Scientist: The target is a protein containing a kinase domain, from Glomeromycetes fungi, and the sequence may be just one domain of it. The site is mostly helical, with leucines among basic side chains. The binder is a nanobody, numbered sequentially.

Target: MQNEIKIYKVLTNIQGKYIPKLVCYGHYEGGMSFIIGTTLVGTTLGDHITEQQKTKAIEALKAIHDHGVLHNDVRKENILINDNGNVHIIDFGMASLEDLKKKRKSFNRELLELSRLLDYYTM

Starting nanobody: QVKLEESGGGLVQAGGSLRLSCAASGSVSSLSVMGWFRQAPGKEREFVADILSDIRHTYYADSVKGRFTIYRDNYKNTVYLQMNSLKPEDTAVYYCNAEDFRRNADYWGQGTQVTVSS

Folding the sequences together gives this model.
Amino acid sequence: MQNEIKIYKVLTNIQGKYIPKLVCYGHYEGGMSFIIGTTLVGTTLGDHITEQQKTKAIEALKAIHDHGVLHNDVRKENILINDNGNVHIIDFGMASLEDLKKKRKSFNRELLELSRLLDYYTM
Amino acid sequence: QVKLEESGGGLVQAGGSLRLSCAASGSVSSLSVMGWFRQAPGKEREFVADILSDIRHTYYADSVKGRFTIYRDNYKNTVYLQMNSLKPEDTAVYYCNAEDFRRNADYWGQGTQVTVSS
Repeated sequence: MQNEIKIYKVLTNIQGKYIPKLVCYGHYEGGMSFIIGTTLVGTTLGDHITEQQKTKAIEALKAIHDHGVLHNDVRKENILINDNGNVHIIDFGMASLEDLKKKRKSFNRELLELSRLLDYYTM
Repeated sequence: QVKLEESGGGLVQAGGSLRLSCAASGSVSSLSVMGWFRQAPGKEREFVADILSDIRHTYYADSVKGRFTIYRDNYKNTVYLQMNSLKPEDTAVYYCNAEDFRRNADYWGQGTQVTVSS
């Protein structure tokens, strides 16, 4: 949970563009739970998406990777599309900061995972 | 299972150009990424550029960005590195690398020498 706050702060420049804006965070229920509040940015993938939406999703993950962040949980539930067709990636609970040059394999694998996932939803 | 064969290295004057080729043979249909690394005498091997098979995505080390271009010919299973505006600092053995994420396998070529004279 606190790692996710760190990741959102690293990604400050793309909040509201490719990921939700971080609004609030803190402990809840006497410190037993930690929560994160973010802006609402859309709904999960439907049964079908356009090639433009696929391109925007890949663009979003590339932007995250450009900040040295590996998402580590790329799946359908973590990709939100709004009414304008813009795409945001959510849920950085598993995310990690990595060196782009040393971890080329991990970044490439994640990008290909997203591409293959999205191909399933493209007509 | 996969063999990588580099070619196109040689001696060139500073400011010149070379094109490296890496031909992949064998079980090549599942290769996910192809790219180039280099190792200069007395230095550690360093990343140069790579290209993904399923997406039009390339990535370059800062030291070569704007001078080098990586591209792929899927019909020949060959990746190219066009090297322009070469500097003496680019002198190294250049290694082709290919990854198969499905088989969790990593393949390397023998290397090709690039020497840039001042």

Colleague: Structures and binding effects here are model predictions, so experiments might show otherwise. The nanobody's CDR2 and CDR3 loops initially cover target L111 and L112 and reach the polar stretch from R104 to R109.

Scientist: What is the impact of F101W, in the nanobody's CDR3?

Colleague: Predicted binding strength falls sharply. The phenylalanine rests against target K105, N108, R109 and L112, whereas the mutant has no reliable pose. Tryptophan's double ring may be too bulky there.

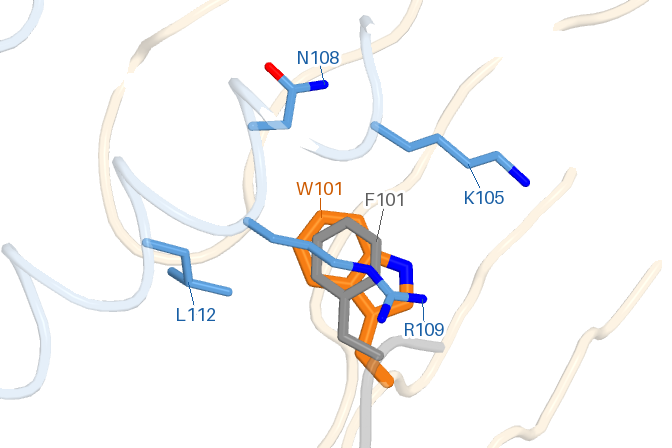
F101W by target K105, N108, R109 and L112, with the old side chain gray, the new orange and target residues blue. Only one of the repeated predictions is pictured each time, with dashes for its possible hydrogen bonds; the discussion ignores those that don't recur across predictions.

Scientist: Does combining I55V and Y59V in CDR2 with F101L enhance affinity?

Colleague: No, predicted affinity is greatly diminished, with no dependable placement. I55 lies against target L111, L112 and S115, and Y59 against target R104. All three side chains shrink, probably costing packing, but their effects are inseparable.

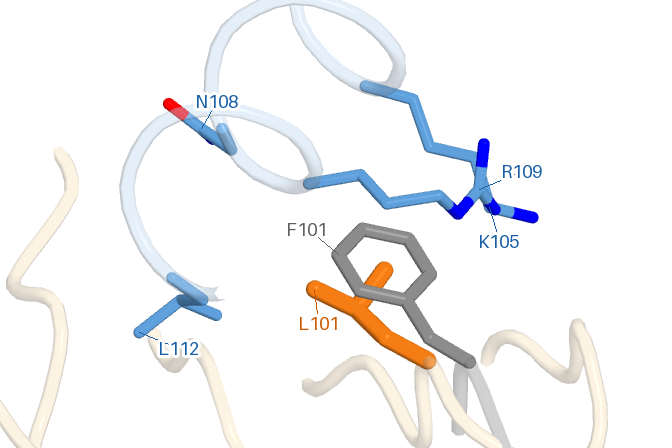
F101L with target K105, N108, R109 and L112.

Scientist: Would you estimate that D50S, in CDR2, strengthens, weakens or preserves binding?

Colleague: It weakens it severely, by this estimate. The aspartate forms a salt bridge with target R104 and a hydrogen bond with N108. The mutant's pose is uncertain, perhaps because serine is too short to reach both.

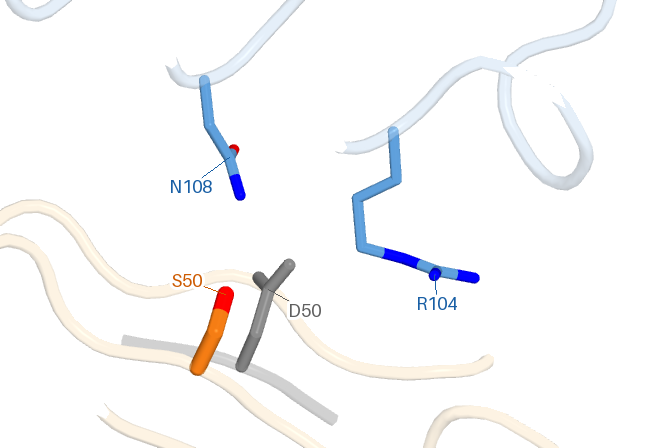
D50S with target R104 and N108.

Scientist: How do D54N and I55T in CDR2, plus F101V, affect binding?

Colleague: Computed binding strength drops steeply, and no convincing complex emerges. D54 only grazes target L112, while I55 and F101 pack against it. Losing their hydrophobic bulk is a plausible cause, though no substitution is isolated.

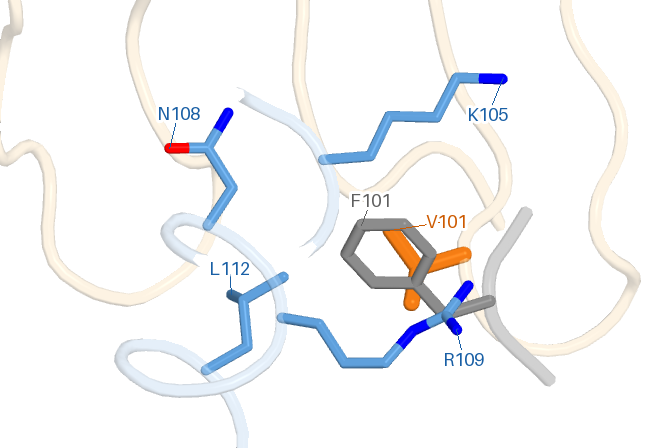
F101V beside target K105, N108, R109 and L112.

Scientist: Does L52W, in CDR2, show enhanced affinity?

Colleague: No, modelled affinity is far lower. The leucine nestles against target N108, L111 and L112. The mutant lacks a trustworthy pose, suggesting too little room for tryptophan.

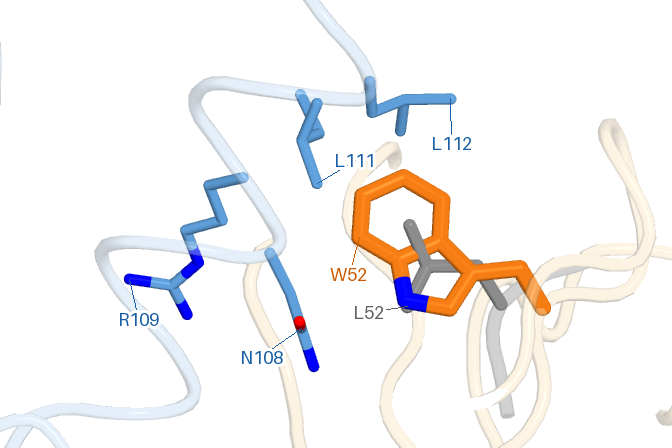
L52W with target N108, R109, L111 and L112.

Scientist: What is your estimate for D50K?

Colleague: It greatly weakens predicted binding, leaving the pose unresolved. Lysine puts a positive charge where aspartate pairs with target R104, so repulsion is likely.

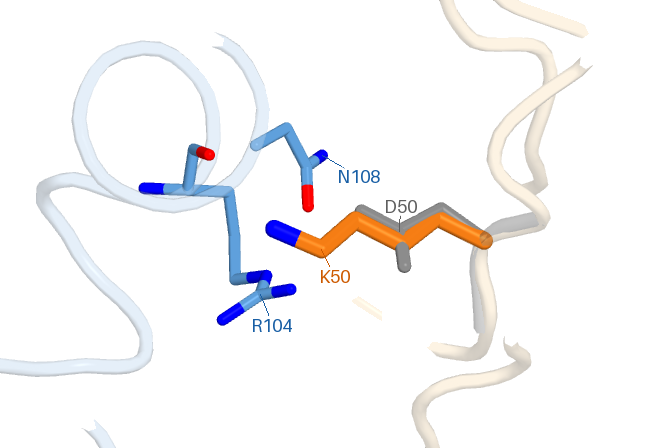
D50K laid onto the earlier design's pose, with target R104 and N108.

Scientist: What is the impact of S32D in CDR1, together with D54E and Y59H?

Colleague: Predicted binding strength is essentially unaffected. Nanobody positions 32 and 54 go from glancing contacts to packing on target L112 and forming salt bridges with R116. Nanobody E99 and D106 also pair with target R104 and K105, respectively. However, H59 loses the tyrosine's packing on target R104, and E54 nears the like-charged target D119. Gains and losses may cancel.

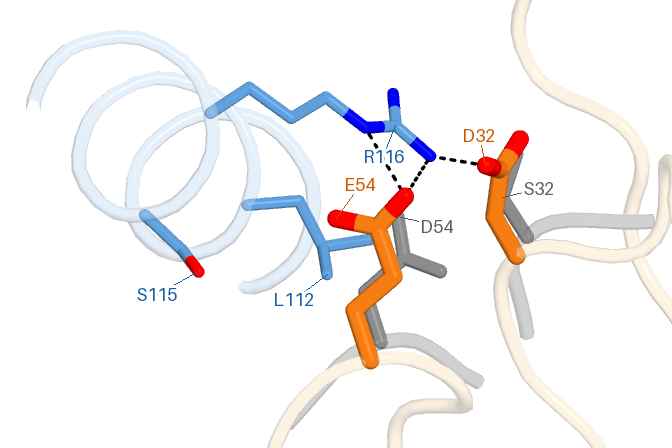
D54E and S32D with target L112, S115 and R116.

Scientist: Does D54N alone enhance affinity?

Colleague: No, computed affinity is comparable. Aspartate brushes target L112, and the similarly sized asparagine brushes L112 and S115, so the charge seems to add little on so short a side chain.

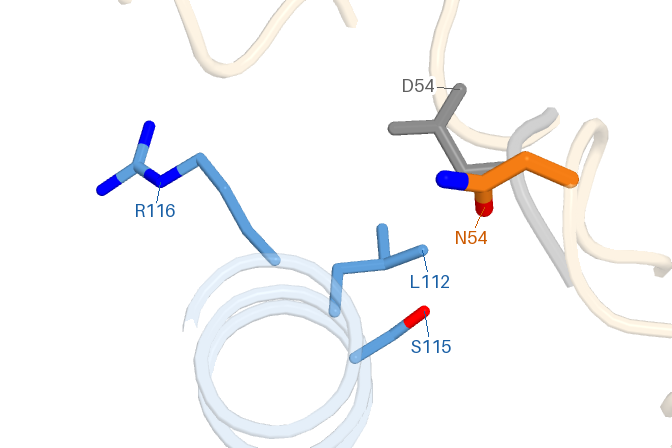
D54N near target L112, S115 and R116.

Scientist: Would D54E alone strengthen, weaken or preserve binding?

Colleague: It strengthens it, by this estimate, and becomes the best design so far, on which further substitutions build. A faint contact with target L112 turns into real packing, probably because glutamate is one carbon longer.

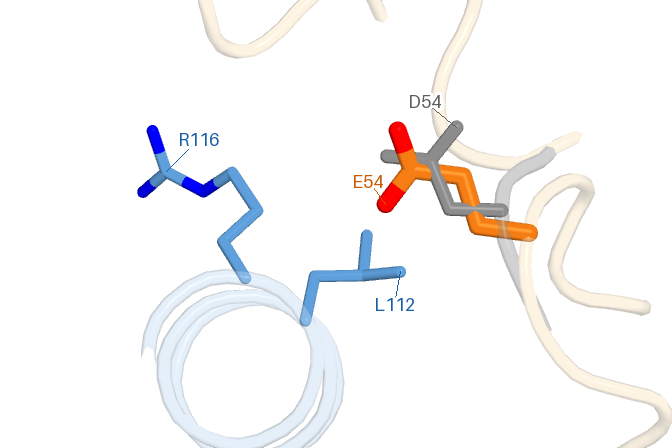
D54E near target L112 and R116.

Scientist: With E54 in place, what does F101W do?

Colleague: Predicted binding strength plunges again. Phenylalanine here contacts target N108, R109 and L112, while tryptophan yields no credible pose, consistent with limited space.

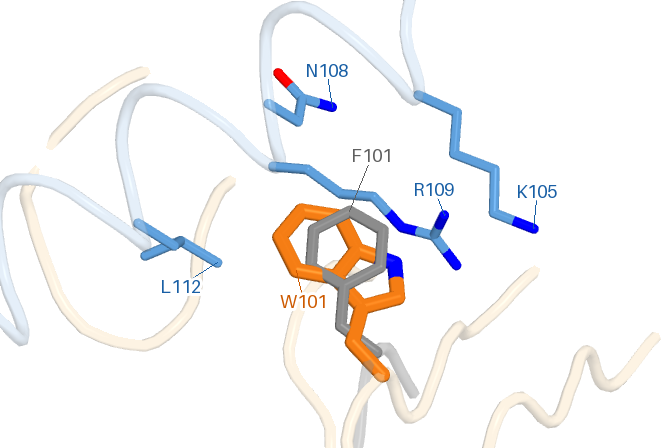
F101W against target K105, N108, R109 and L112.

Scientist: Does I55S enhance affinity over the best design so far?

Colleague: No, expected affinity is much diminished, and the mutant cannot be placed reliably. I55 now only skims target I58, L111 and S115, so the contacts hardly explain so large a loss. It may shield that greasy patch or support the loop's shape.

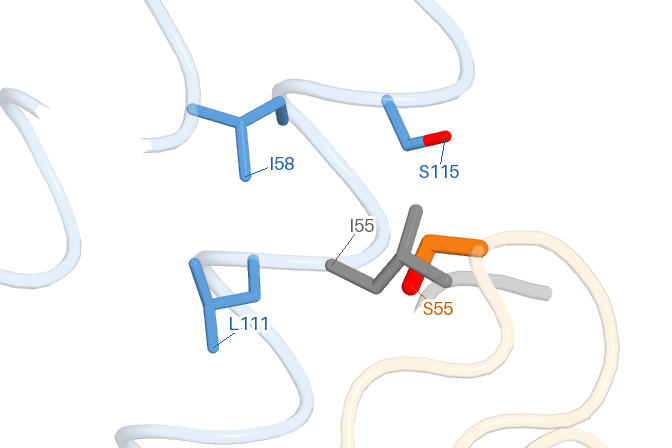
I55S with target I58, L111 and S115.

Scientist: What is your estimate for L52F, E54T and F101Y together?

Colleague: They weaken modelled binding drastically, with no settled pose. All three original residues pack on target L112. Enlarging two and shortening the other may spoil that fit, but none can be singled out.

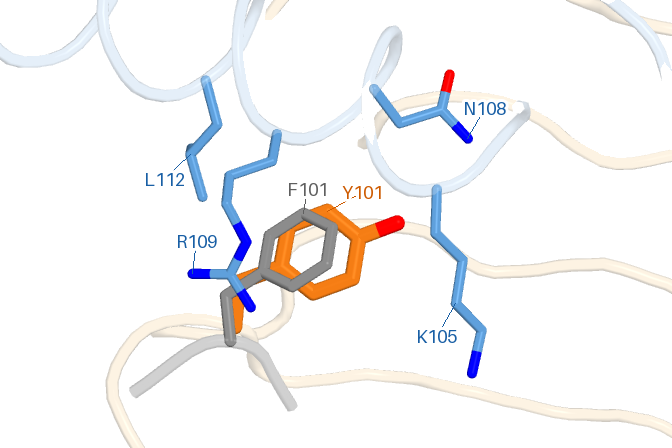
F101Y with target K105, N108, R109 and L112.

Scientist: How do V33F in CDR1, L52S and N104H in CDR3 affect binding?

Colleague: Predicted binding strength decreases. F33 keeps the valine's contact with target N108 and adds L112, but S52 gives up the leucine's packing on N108, L111 and L112. Nanobody H104 loses a light touch on target R109. Losing the leucine may matter most, though that is not isolated.

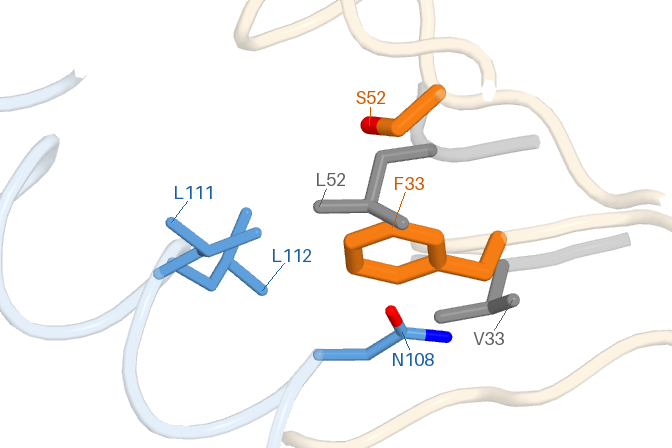
V33F and L52S with target N108, L111 and L112.

Scientist: Does F101Y by itself enhance affinity?

Colleague: No, predicted affinity is comparable. Tyrosine keeps the contacts with target N108, R109 and L112 and adds K105. Its hydroxyl seems tolerated among these polar neighbours, which points toward L52F or E54T in the earlier triple mutant.

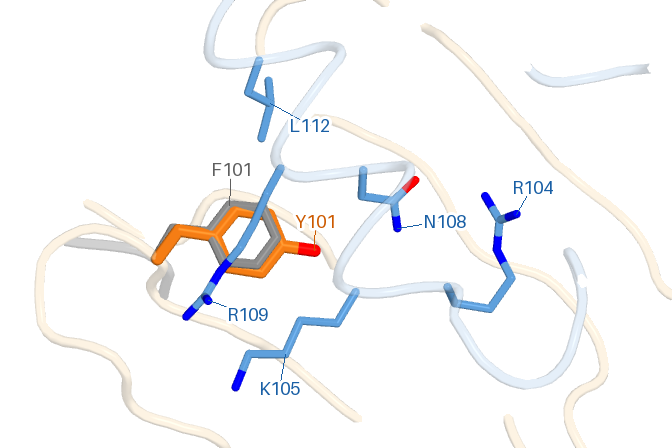
F101Y among target R104, K105, N108, R109 and L112.

Scientist: Would D50N, R56K in CDR2 and F101D strengthen, weaken or preserve binding?

Colleague: They preserve it, by this estimate. N50 loses the salt bridge but hydrogen-bonds to target R104 and N108, and D101 trades the ring's packing for a salt bridge with target R116. Position 56 loses its backbone hydrogen bond to target K62, and nanobody V33 leaves target N108. Meanwhile, nanobody E99 pairs with target R104, and nanobody R102 packs on R116. These new contacts may compensate, so neither the charge at 50 nor the ring at 101 appears indispensable.

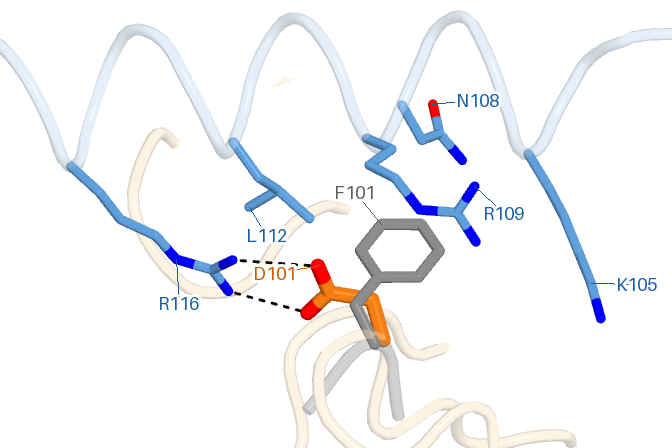
F101D with target K105, N108, R109, L112 and R116.

Scientist: What is the impact of L52P, F101E and D106I, the latter two in CDR3?

Colleague: Computed binding strength falls heavily, without a reliable pose. L52 and F101 both pack on target N108 and L112, while D106 has no lasting contact. Proline could remove packing and distort CDR2, but the cause remains uncertain.

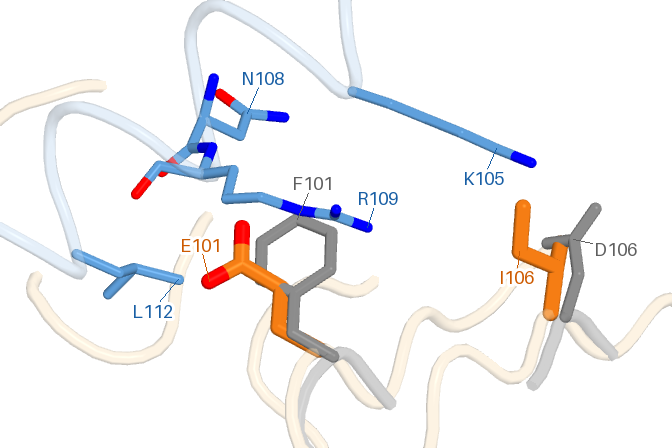
F101E and D106I laid onto the earlier design's pose, with target K105, N108, R109 and L112.

Scientist: Does combining S32N, Y59E and R102P enhance affinity?

Colleague: Yes, predicted affinity is enhanced, making this the best design so far. N32 packs on target L112, which serine only grazes. E59 keeps the tyrosine's contacts with target L100 and R104 and adds a salt bridge to K101, despite nearing the acidic target D66. Framework Y60 and D62 also engage target K101, through a backbone hydrogen bond and a salt bridge. P102 brushes target R116, where the arginine has no steady contact. Engaging that lysine plausibly helps, but the three substitutions share the credit.

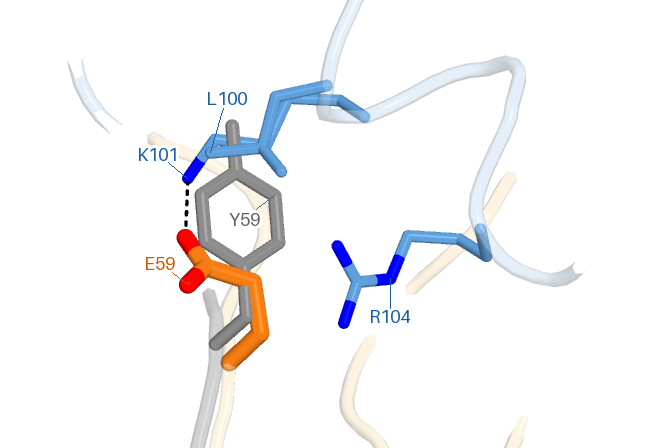
Y59E with target L100, K101 and R104.

Scientist: Which design is best overall?

Colleague: That one, carrying S32N, D54E, Y59E and R102P. It is predicted to bind far better than the starting nanobody, with moderate confidence in its interface.

Final nanobody: QVKLEESGGGLVQAGGSLRLSCAASGSVSSLNVMGWFRQAPGKEREFVADILSEIRHTEYADSVKGRFTIYRDNYKNTVYLQMNSLKPEDTAVYYCNAEDFPRNADYWGQGTQVTVSS

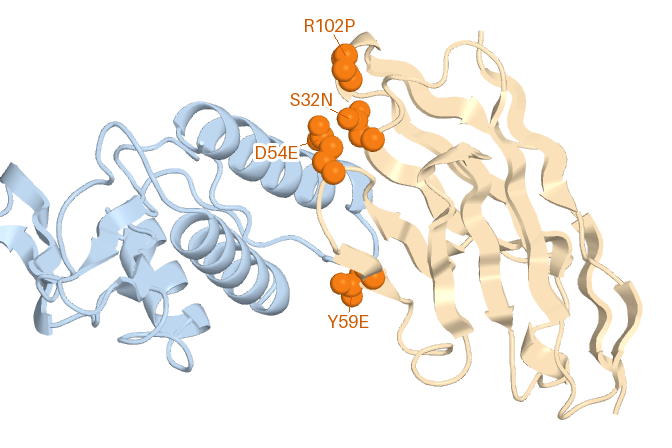
The final complex, with the target pale blue, the nanobody pale orange and side chains that differ from the start as orange spheres.

Scientist: So what does this target want from a binder?

Colleague: The predictions favor close, moderately sized hydrophobic packing around target L111 and L112, from nanobody L52, I55 and phenylalanine or tyrosine at 101. Nanobody position 50 suits aspartate, bonding to target R104 and N108, with asparagine tolerated in one combination.

Around that core, they favor acidic side chains that reach the target's basic residues. Nanobody E54 packs on target L112 and, in the final design, pairs with R116, while nanobody E59 and D62 meet target K101. Extra salt bridges do not guarantee a predicted gain, however. The substitutions to avoid are tryptophan at nanobody positions 52 or 101, serine at 50 or 55, and lysine at 50.